# Side-chain chemistry at a nanobody interface with an IclR-type helix-turn-helix protein

A surface that mixes opposite charges with exposed hydrocarbon poses a difficult problem, because a binder must cover the nonpolar patches without leaving the neighboring charges stripped of water and unpaired. The site studied here, on an HTH iclR-type domain-containing protein from a Chloroflexota bacterium, was of this kind. Its helices and loops placed glutamates and arginines among leucines, glycines and a proline.

Target sequence: MPLKYAEQVLGALGPGERRSASEISAELGLPLRPVYRTLTALYSQRLVNRDVSRGRRPALWWRPDVR

Starting nanobody (VHH) sequence: QVQLVESGGGSVQPGESLRLSCQASGRTFSDMTMAWYRQAPGKQRELVARISTTGRTYYGDSAWGRFTISRDNTRNTVYLQMTSLNVEDTAVYYCNGLLRSGGDDIRVDDYWGRGTQVTVSS

A model of the two together, with the target as the first chain:
Amino acid sequence: MPLKYAEQVLGALGPGERRSASEISAELGLPLRPVYRTLTALYSQRLVNRDVSRGRRPALWWRPDVR
Amino acid sequence: QVQLVESGGGSVQPGESLRLSCQASGRTFSDMTMAWYRQAPGKQRELVARISTTGRTYYGDSAWGRFTISRDNTRNTVYLQMTSLNVEDTAVYYCNGLLRSGGDDIRVDDYWGRGTQVTVSS
Repeated sequence: MPLKYAEQVLGALGPGERRSASEISAELGLPLRPVYRTLTALYSQRLVNRDVSRGRRPALWWRPDVR
Repeated sequence: QVQLVESGGGSVQPGESLRLSCQASGRTFSDMTMAWYRQAPGKQRELVARISTTGRTYYGDSAWGRFTISRDNTRNTVYLQMTSLNVEDTAVYYCNGLLRSGGDDIRVDDYWGRGTQVTVSS
């Protein structure tokens, strides 16, 4: 079952794009927390990947290769 | 299978306008997030504009308030109205569609047009 914002969040991750939750939030006009929760749920379903690098830069999210 | 065909490119002088069109085949256009990307020689492809299935728009930095994306679901067509063109806008412009098919399995497919050349020179 798709999450409330899943289609919108996936639509903000175009091919070849890597984006932070805040950039996605700004494009969609949605608050950061629902966007982050949606990204986390999509990640658990293997519909997005994330950069889990250490440091102070925000995590980046992207769609894996799609057909 | 969706096919995307761009048209409307051409050569213009700085300051002029062009309108690009991209027509999609089939019945899935209203379910697609549509976008325009561009690629200039020697540069990476970049997002110009995106329009959601409900008509919400987003513009990349290169558009700078000069371009307008719109869609007409009855014509299966997405448009890019470009104004105040300058030499730096010279590129191949590509139509992209993202189909987020529903059901229990969320799937996303990207479709690309072949591109249309826009050349801005004096």

All structures were modeled, and every statement about binding is a prediction drawn from those models rather than a measurement. Residues are numbered sequentially along each chain, not by an antibody scheme. Each step altered the current lead, the best design up to that point.

## 1. Arginine 56 to tyrosine

In the binder's CDR2, Arg56 lay against target Leu28 and hydrogen-bonded to the backbone of Glu27 and Leu28. Changing it to tyrosine was predicted to be very harmful. No reliable binding pose emerged, possibly because a rigid aromatic ring fitted poorly against this part of the helix.

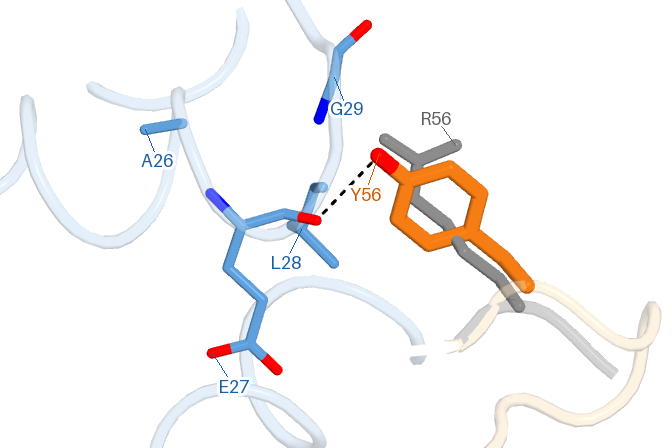
Arginine 56 to tyrosine, with the old side chain in gray, the new one in orange, and target residues including Glu27 and Leu28 in blue. The close-ups each come from a single predicted structure, whose polar contacts are dashed; the text follows the consensus of the predictions, so the two can differ.

## 2. Arginine 56 to alanine and leucine 98 to arginine

This step shortened Arg56, the partner of target Glu27 and Leu28, and replaced CDR3 Leu98, which rested on target Arg63. The variant ranked far lower and could not be placed with confidence. Repulsion between the new arginine and target Arg63 was plausible, but neither change was tested alone.

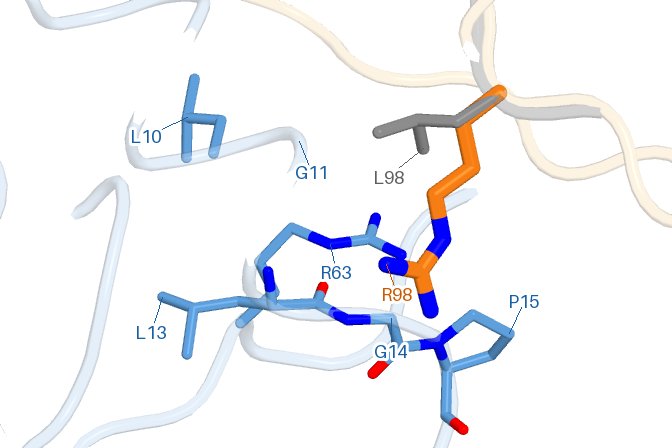
Leucine 98 to arginine, overlaid on the lead's pose near target Leu10, Gly11 and Arg63.

## 3. Tyrosine 58 to alanine and arginine 100 to lysine

Binder Tyr58 hydrogen-bonded to target Arg19 and touched Glu27, while binder Arg100 met target Glu7. Replacing them with alanine and lysine was predicted to be harmless but brought no gain, so the lead stood. Ala58 still reached target Glu27, and Lys100 contacted target Ala6 and Glu7. The tyrosine's ring and hydrogen bond thus appeared dispensable.

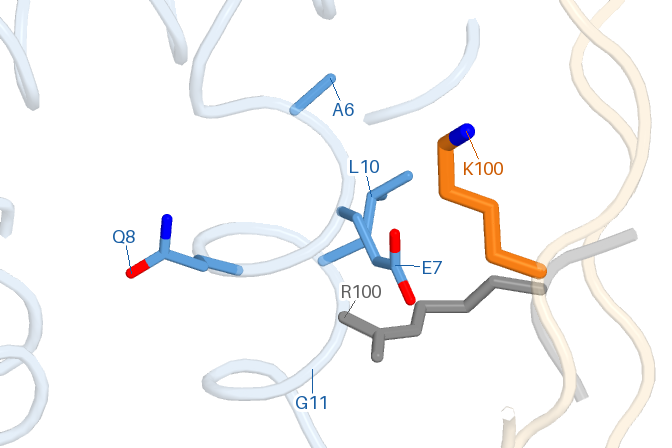
Arginine 100 to lysine beside target Ala6, Glu7 and Leu10.

## 4. Arginine 56 to lysine and aspartate 110 to serine

Lysine preserved the charge of Arg56 beside target Leu28, whereas serine removed that of CDR3 Asp110, which formed a salt bridge with target Arg63 and touched Pro15. Predicted affinity fell sharply, and the model gave no dependable pose. Loss of the salt bridge was a likely cause, although this pair could not establish it.

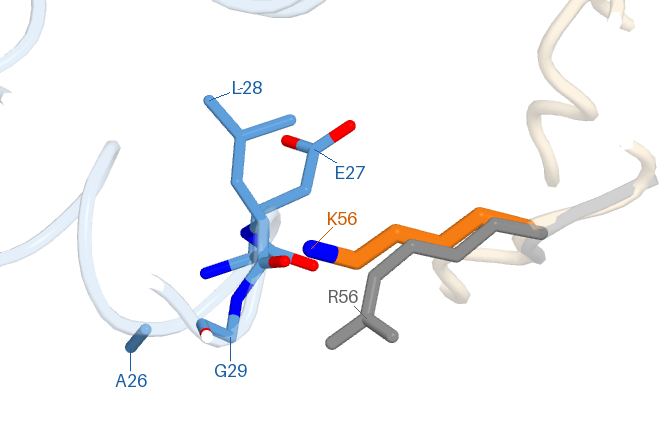
Arginine 56 to lysine, superimposed on the lead's pose by target Glu27 and Leu28.

## 5. Isoleucine 106 to tyrosine

Ile106 in CDR3 made a nonpolar contact with target Leu47. Tyrosine in its place was computed to be strongly unfavorable. With no trustworthy complex to inspect, the reason remained an inference: a longer ring with a polar tip may not have suited a patch that accommodated a compact aliphatic group.

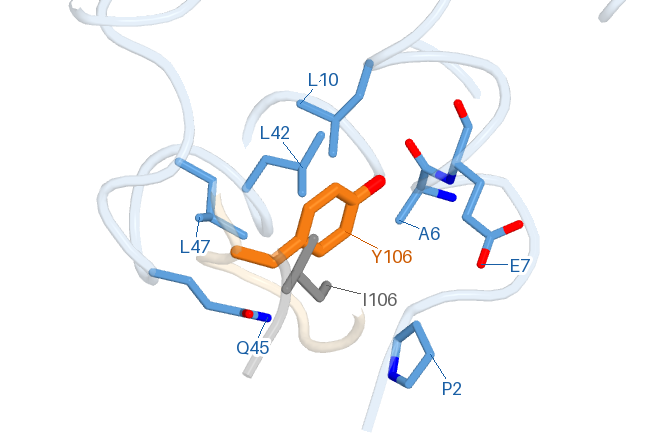
Isoleucine 106 to tyrosine, overlaid on the lead's pose among target Leu10, Leu42 and Leu47.

## 6. Arginine 56 to threonine

Threonine replaced the long Arg56 side chain that reached the backbone of target Glu27 and Leu28. The change was predicted to be tolerated, ranking about level with the lead, and was not kept. Thr56 held no consistent target contact, while binder Arg45 gained a hydrogen bond to the backbone of target Pro15. The contacts of Arg56 therefore seemed replaceable, suggesting that the problem in step 1 lay with the tyrosine itself.

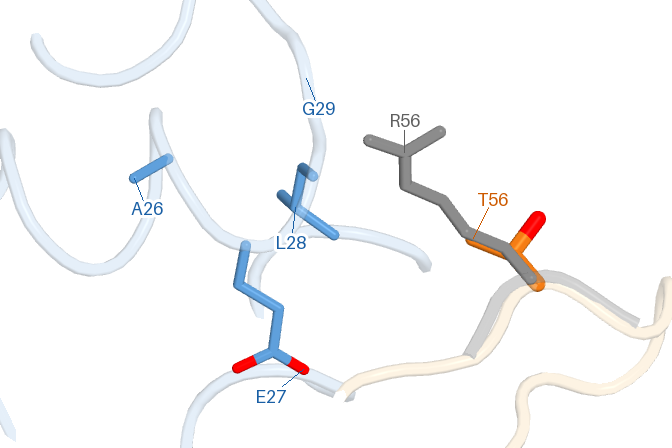
Arginine 56 to threonine alongside target Ala26 through Gly29.

## 7. Aspartate 110 to tyrosine

Asp110, paired with target Arg63 and adjoining Pro15, was exchanged for tyrosine. The design ranked far below the current lead and lacked a well-defined pose. Either the missing negative charge or the added bulk could have been responsible.

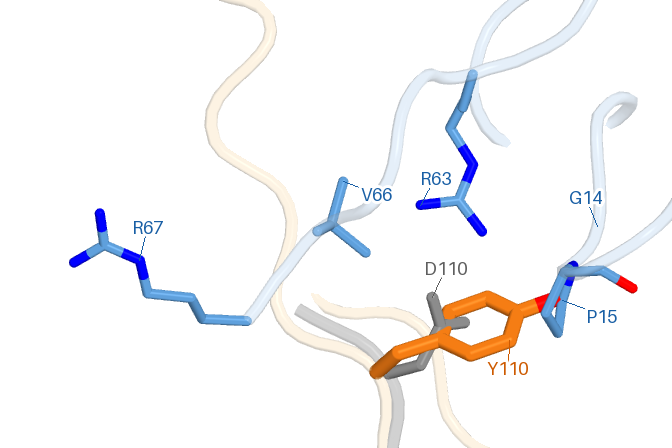
Aspartate 110 to tyrosine, placed on the lead's pose near target Pro15, Arg63 and Val66.

## 8. Tyrosine 58 to phenylalanine and aspartate 110 to tyrosine

The same replacement of Asp110, opposite target Arg63, was combined with removal of the hydroxyl from Tyr58, the hydrogen-bond partner of target Arg19. The pair was predicted to be severely damaging, and no convincing complex formed. Because Tyr110 alone had a similar effect, little could be learned about Phe58.

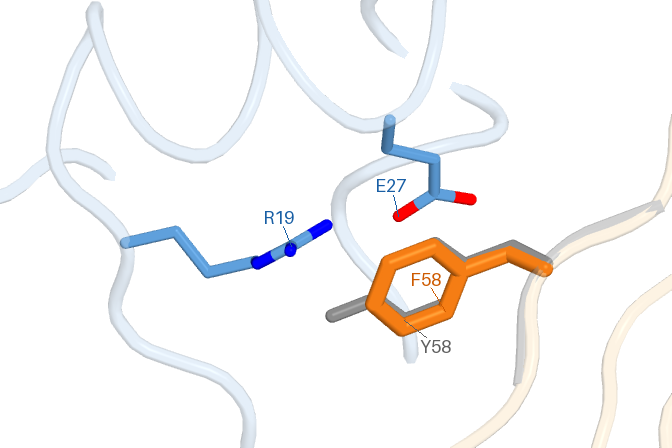
Tyrosine 58 to phenylalanine, overlaid on the lead's pose beside target Arg19 and Glu27.

## 9. Arginine 50 to lysine and tyrosine 58 to leucine

Arg50 in CDR2 formed salt bridges with target Glu17 and Glu27 despite the nearby Arg19, and also touched Ala12 and hydrogen-bonded to the Gly11 backbone. It became lysine, while Tyr58, next to target Arg19 and Glu27, became leucine. Predicted affinity dropped steeply, leaving the pose uncertain. Lysine's single amine may have been unable to span the partners of a broad guanidinium group, though the leucine could also have contributed.

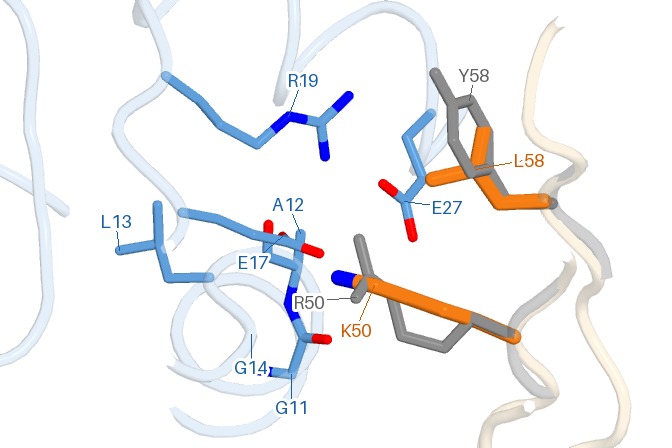
Arginine 50 to lysine and tyrosine 58 to leucine, set on the lead's pose near target Glu17, Arg19 and Glu27.

## 10. Arginine 50 to leucine

Here Arg50 alone was changed, putting leucine where a positive charge had bridged target Glu17 and Glu27. This was computed to be highly unfavorable, with no reliable pose. Leucine's side chain offers neither charge nor hydrogen bonds, so it probably left both carboxylates without a partner on the binder.

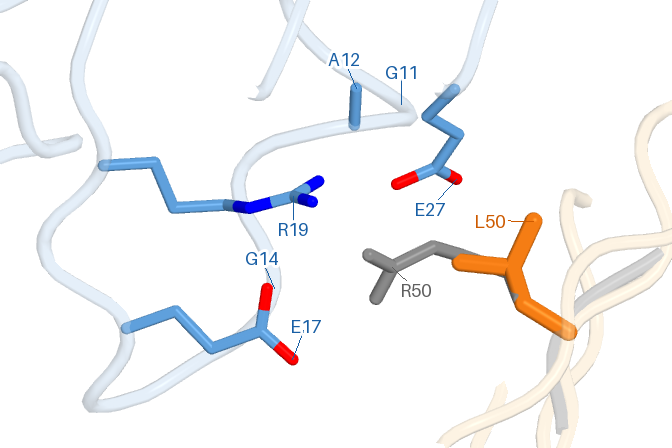
Arginine 50 to leucine, superimposed on the lead's pose by target Ala12, Glu17 and Glu27.

## 11. Threonine 33 to glutamate and asparagine 96 to arginine

Thr33 in CDR1 only grazed target Gly11, and Asn96 in CDR3 lay against target Pro15. Introducing glutamate and arginine, respectively, was predicted to be very harmful. The binder had no settled placement, perhaps because long, charged side chains were hard to accommodate against this uncharged stretch. Their separate effects remained unknown.

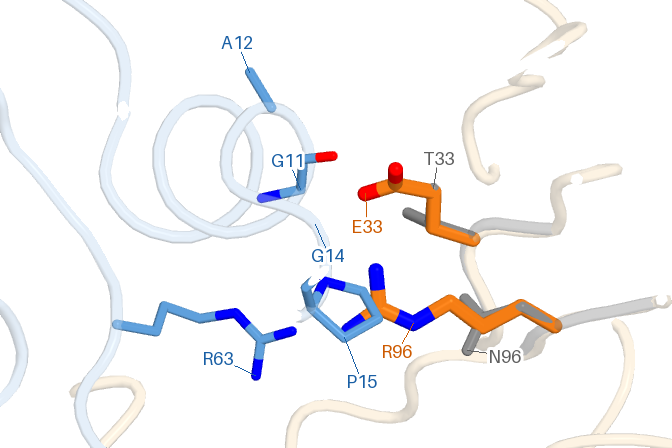
Threonine 33 to glutamate and asparagine 96 to arginine, overlaid on the lead's pose near target Gly11, Pro15 and Arg63.

## 12. Aspartate 110 to serine

Serine replaced Asp110, the salt-bridge partner of target Arg63, this time with no accompanying change. The variant ranked far lower and yielded no credible pose. This change was thus sufficient to explain step 4. Since small and large neutral residues both fared badly, the missing carboxylate was the likeliest common cause.

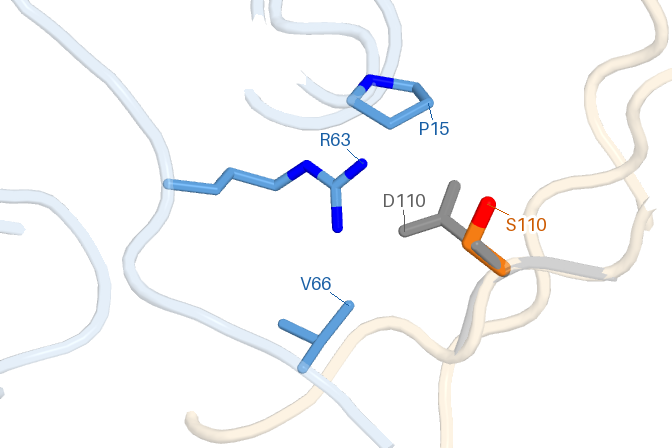
Aspartate 110 to serine, placed on the lead's pose beside target Pro15, Arg63 and Val66.

## 13. Arginine 56 to lysine and tyrosine 58 to arginine

Two CDR2 residues changed together: Arg56, which bonded to the backbone of target Glu27 and Leu28, and Tyr58, which contacted target Arg19 and Glu27. With lysine and arginine in their places, predicted affinity rose, and the variant became the current lead.

Lys56 still leaned on target Leu28, without the backbone bonds. Arg58 lay against target Glu27 and the like-charged Arg19. Elsewhere, binder Leu98 gained contact with target Leu10 and Gly11, while binder Tyr37 lost its hydrogen bond to target Glu17 and binder Asn96 left target Pro15. Extra positive charge near the glutamate or closer CDR3 packing may have helped, but neither change could be credited alone.

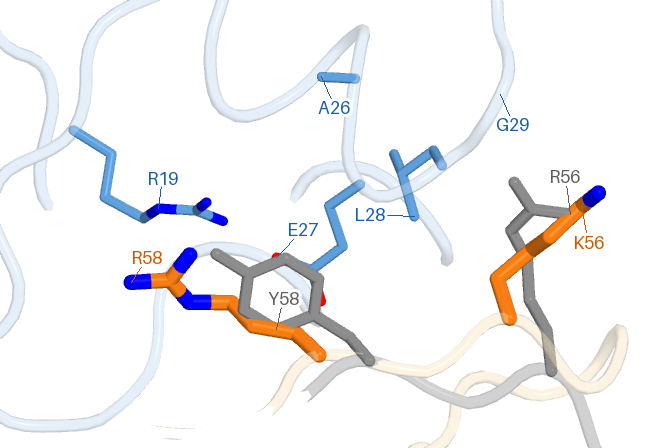
Arginine 56 to lysine and tyrosine 58 to arginine beside target Arg19, Glu27 and Leu28.

## 14. Aspartate 110 to serine

In the lead now carrying Lys56 and Arg58, Asp110 retained only its salt bridge to target Arg63. Changing it to serine was predicted to be severely damaging here too, and the pose was again unresolved. As the aspartate no longer rested on target Pro15, this strengthened the inference that the charge pair mattered.

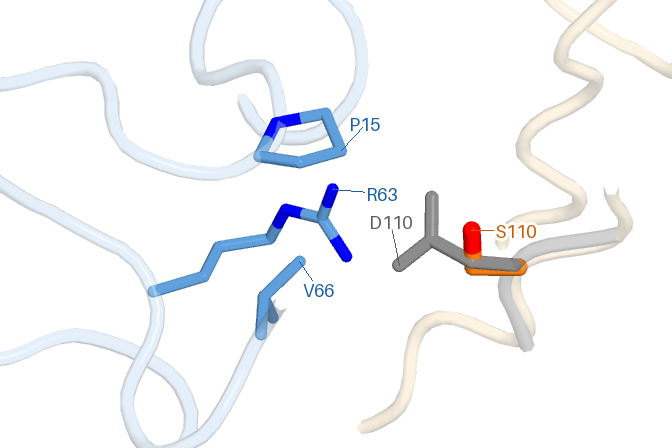
Aspartate 110 to serine, overlaid on the lead's pose with target Pro15, Arg63 and Val66.

## 15. Threonine 33 to valine and leucine 98 to valine

In the current lead, Thr33 sat against target Gly11, and Leu98 spanned target Leu10, Gly11 and Arg63. Valine at both positions was computed to be strongly unfavorable. Val33 only skimmed target Gly11, and Val98 scarcely reached target Gly11 and Arg63. Looser packing was the probable cause, whether from shortening the leucine, removing the threonine hydroxyl, or both.

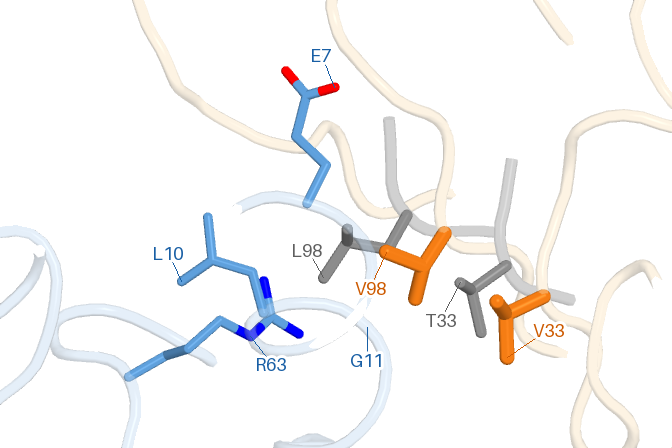
Threonine 33 to valine and leucine 98 to valine near target Leu10, Gly11 and Arg63.

## 16. Arginine 58 to phenylalanine

Phenylalanine replaced Arg58, which lay across target Arg19 and Glu27. The design ranked lower. Phe58 kept only the glutamate contact, and binder Arg45 lost a hydrogen bond to the backbone of target Arg67. Removing a like-charge pairing therefore brought no net benefit, perhaps because arginine's reach and its attraction to the glutamate outweighed the repulsion.

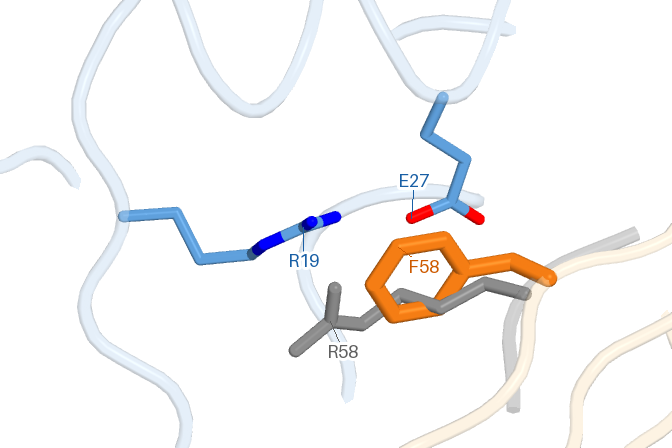
Arginine 58 to phenylalanine next to target Arg19 and Glu27.

## 17. Threonine 54 to leucine and arginine 100 to asparagine

Thr54 in CDR2 brushed target Gln8, while Arg100 lay against target Glu7 and formed a salt bridge with it. When they became leucine and asparagine, predicted affinity fell. Leu54 remained marginal, and Asn100 kept touching target Glu7 but traded the salt bridge for a backbone hydrogen bond. Binder Tyr37 and Asn96 gained contacts with target Pro15, whereas binder Lys56 and Leu98 lost target Leu28 and Leu10, respectively. The lost charge pair may have mattered, although it was not isolated.

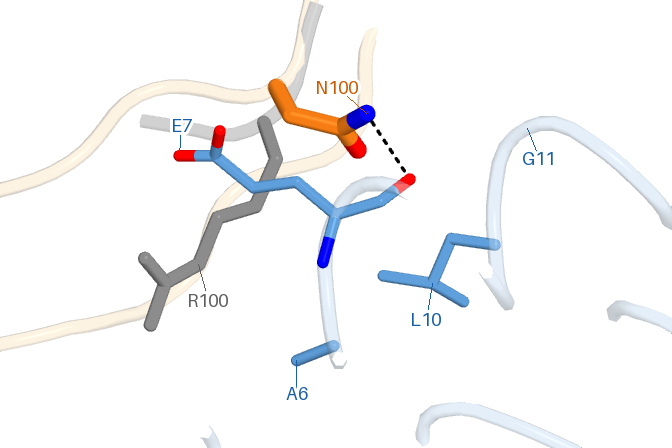
Arginine 100 to asparagine beside target Ala6, Glu7 and Leu10.

## 18. Leucine 98 to isoleucine

Leu98, in contact with target Leu10, Gly11 and Arg63, was changed to its isomer isoleucine. This was predicted to be advantageous and was retained. Ile98 kept target Gly11 and Arg63 but gave up Leu10, which binder Arg100 now touched, and binder Thr54 settled against target Gln8. Moving the branch point while preserving nonpolar volume may have let the surrounding loops fit more closely.

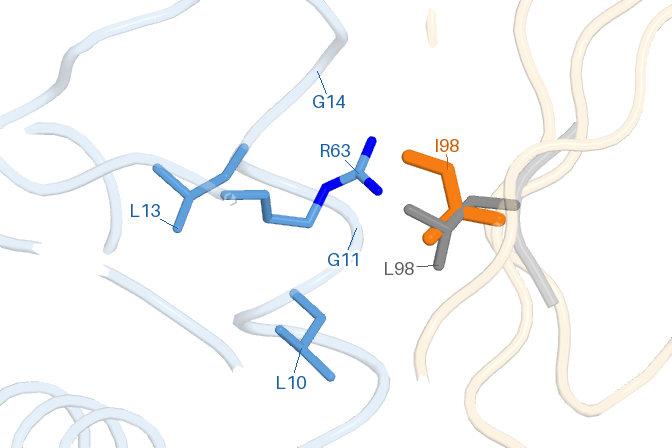
Leucine 98 to isoleucine among target Leu10, Gly11 and Arg63.

## The resulting design and the preferences of the site

The best design carried three changes: arginine 56 to lysine, tyrosine 58 to arginine and leucine 98 to isoleucine. It ranked far higher than the starting nanobody, and its interface was predicted with confidence.

Final sequence: QVQLVESGGGSVQPGESLRLSCQASGRTFSDMTMAWYRQAPGKQRELVARISTTGKTRYGDSAWGRFTISRDNTRNTVYLQMTSLNVEDTAVYYCNGILRSGGDDIRVDDYWGRGTQVTVSS

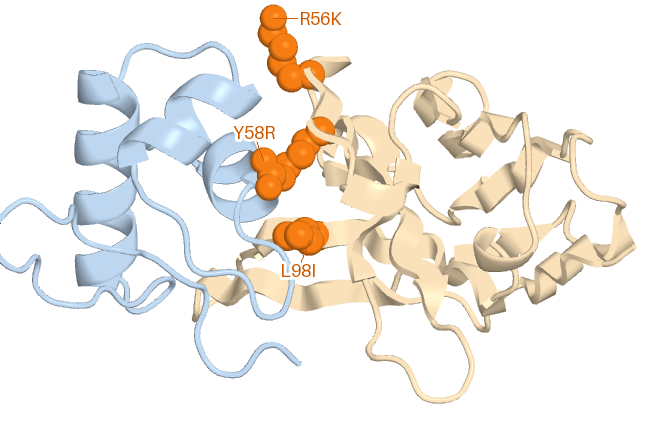
The whole final complex, with the target in pale blue, the binder in pale orange, and side chains that differ from the start as orange spheres.

The predictions favored two charged anchors on the binder: Arg50 between target Glu17 and Glu27, and Asp110 opposite target Arg63. They also favored aliphatic packing from CDR3, with Ile98 over target Gly11 and Arg63, and Ile106 on target Leu47. Binder Val108 extended this patch, and framework Tyr37 and Trp112 covered target Pro15, although these three were never varied.

Other binder positions allowed more latitude. Arginine was preferred to phenylalanine at 58, position 56 accepted arginine, lysine or threonine, and the designs that held their rank kept a positive residue at 100, near target Glu7. The predictions argued against neutralizing either anchor or placing tyrosine at 56 or 106. On the weaker evidence of paired changes, they also discouraged long, charged residues at 33 and 96, and a shorter or charged side chain at 98.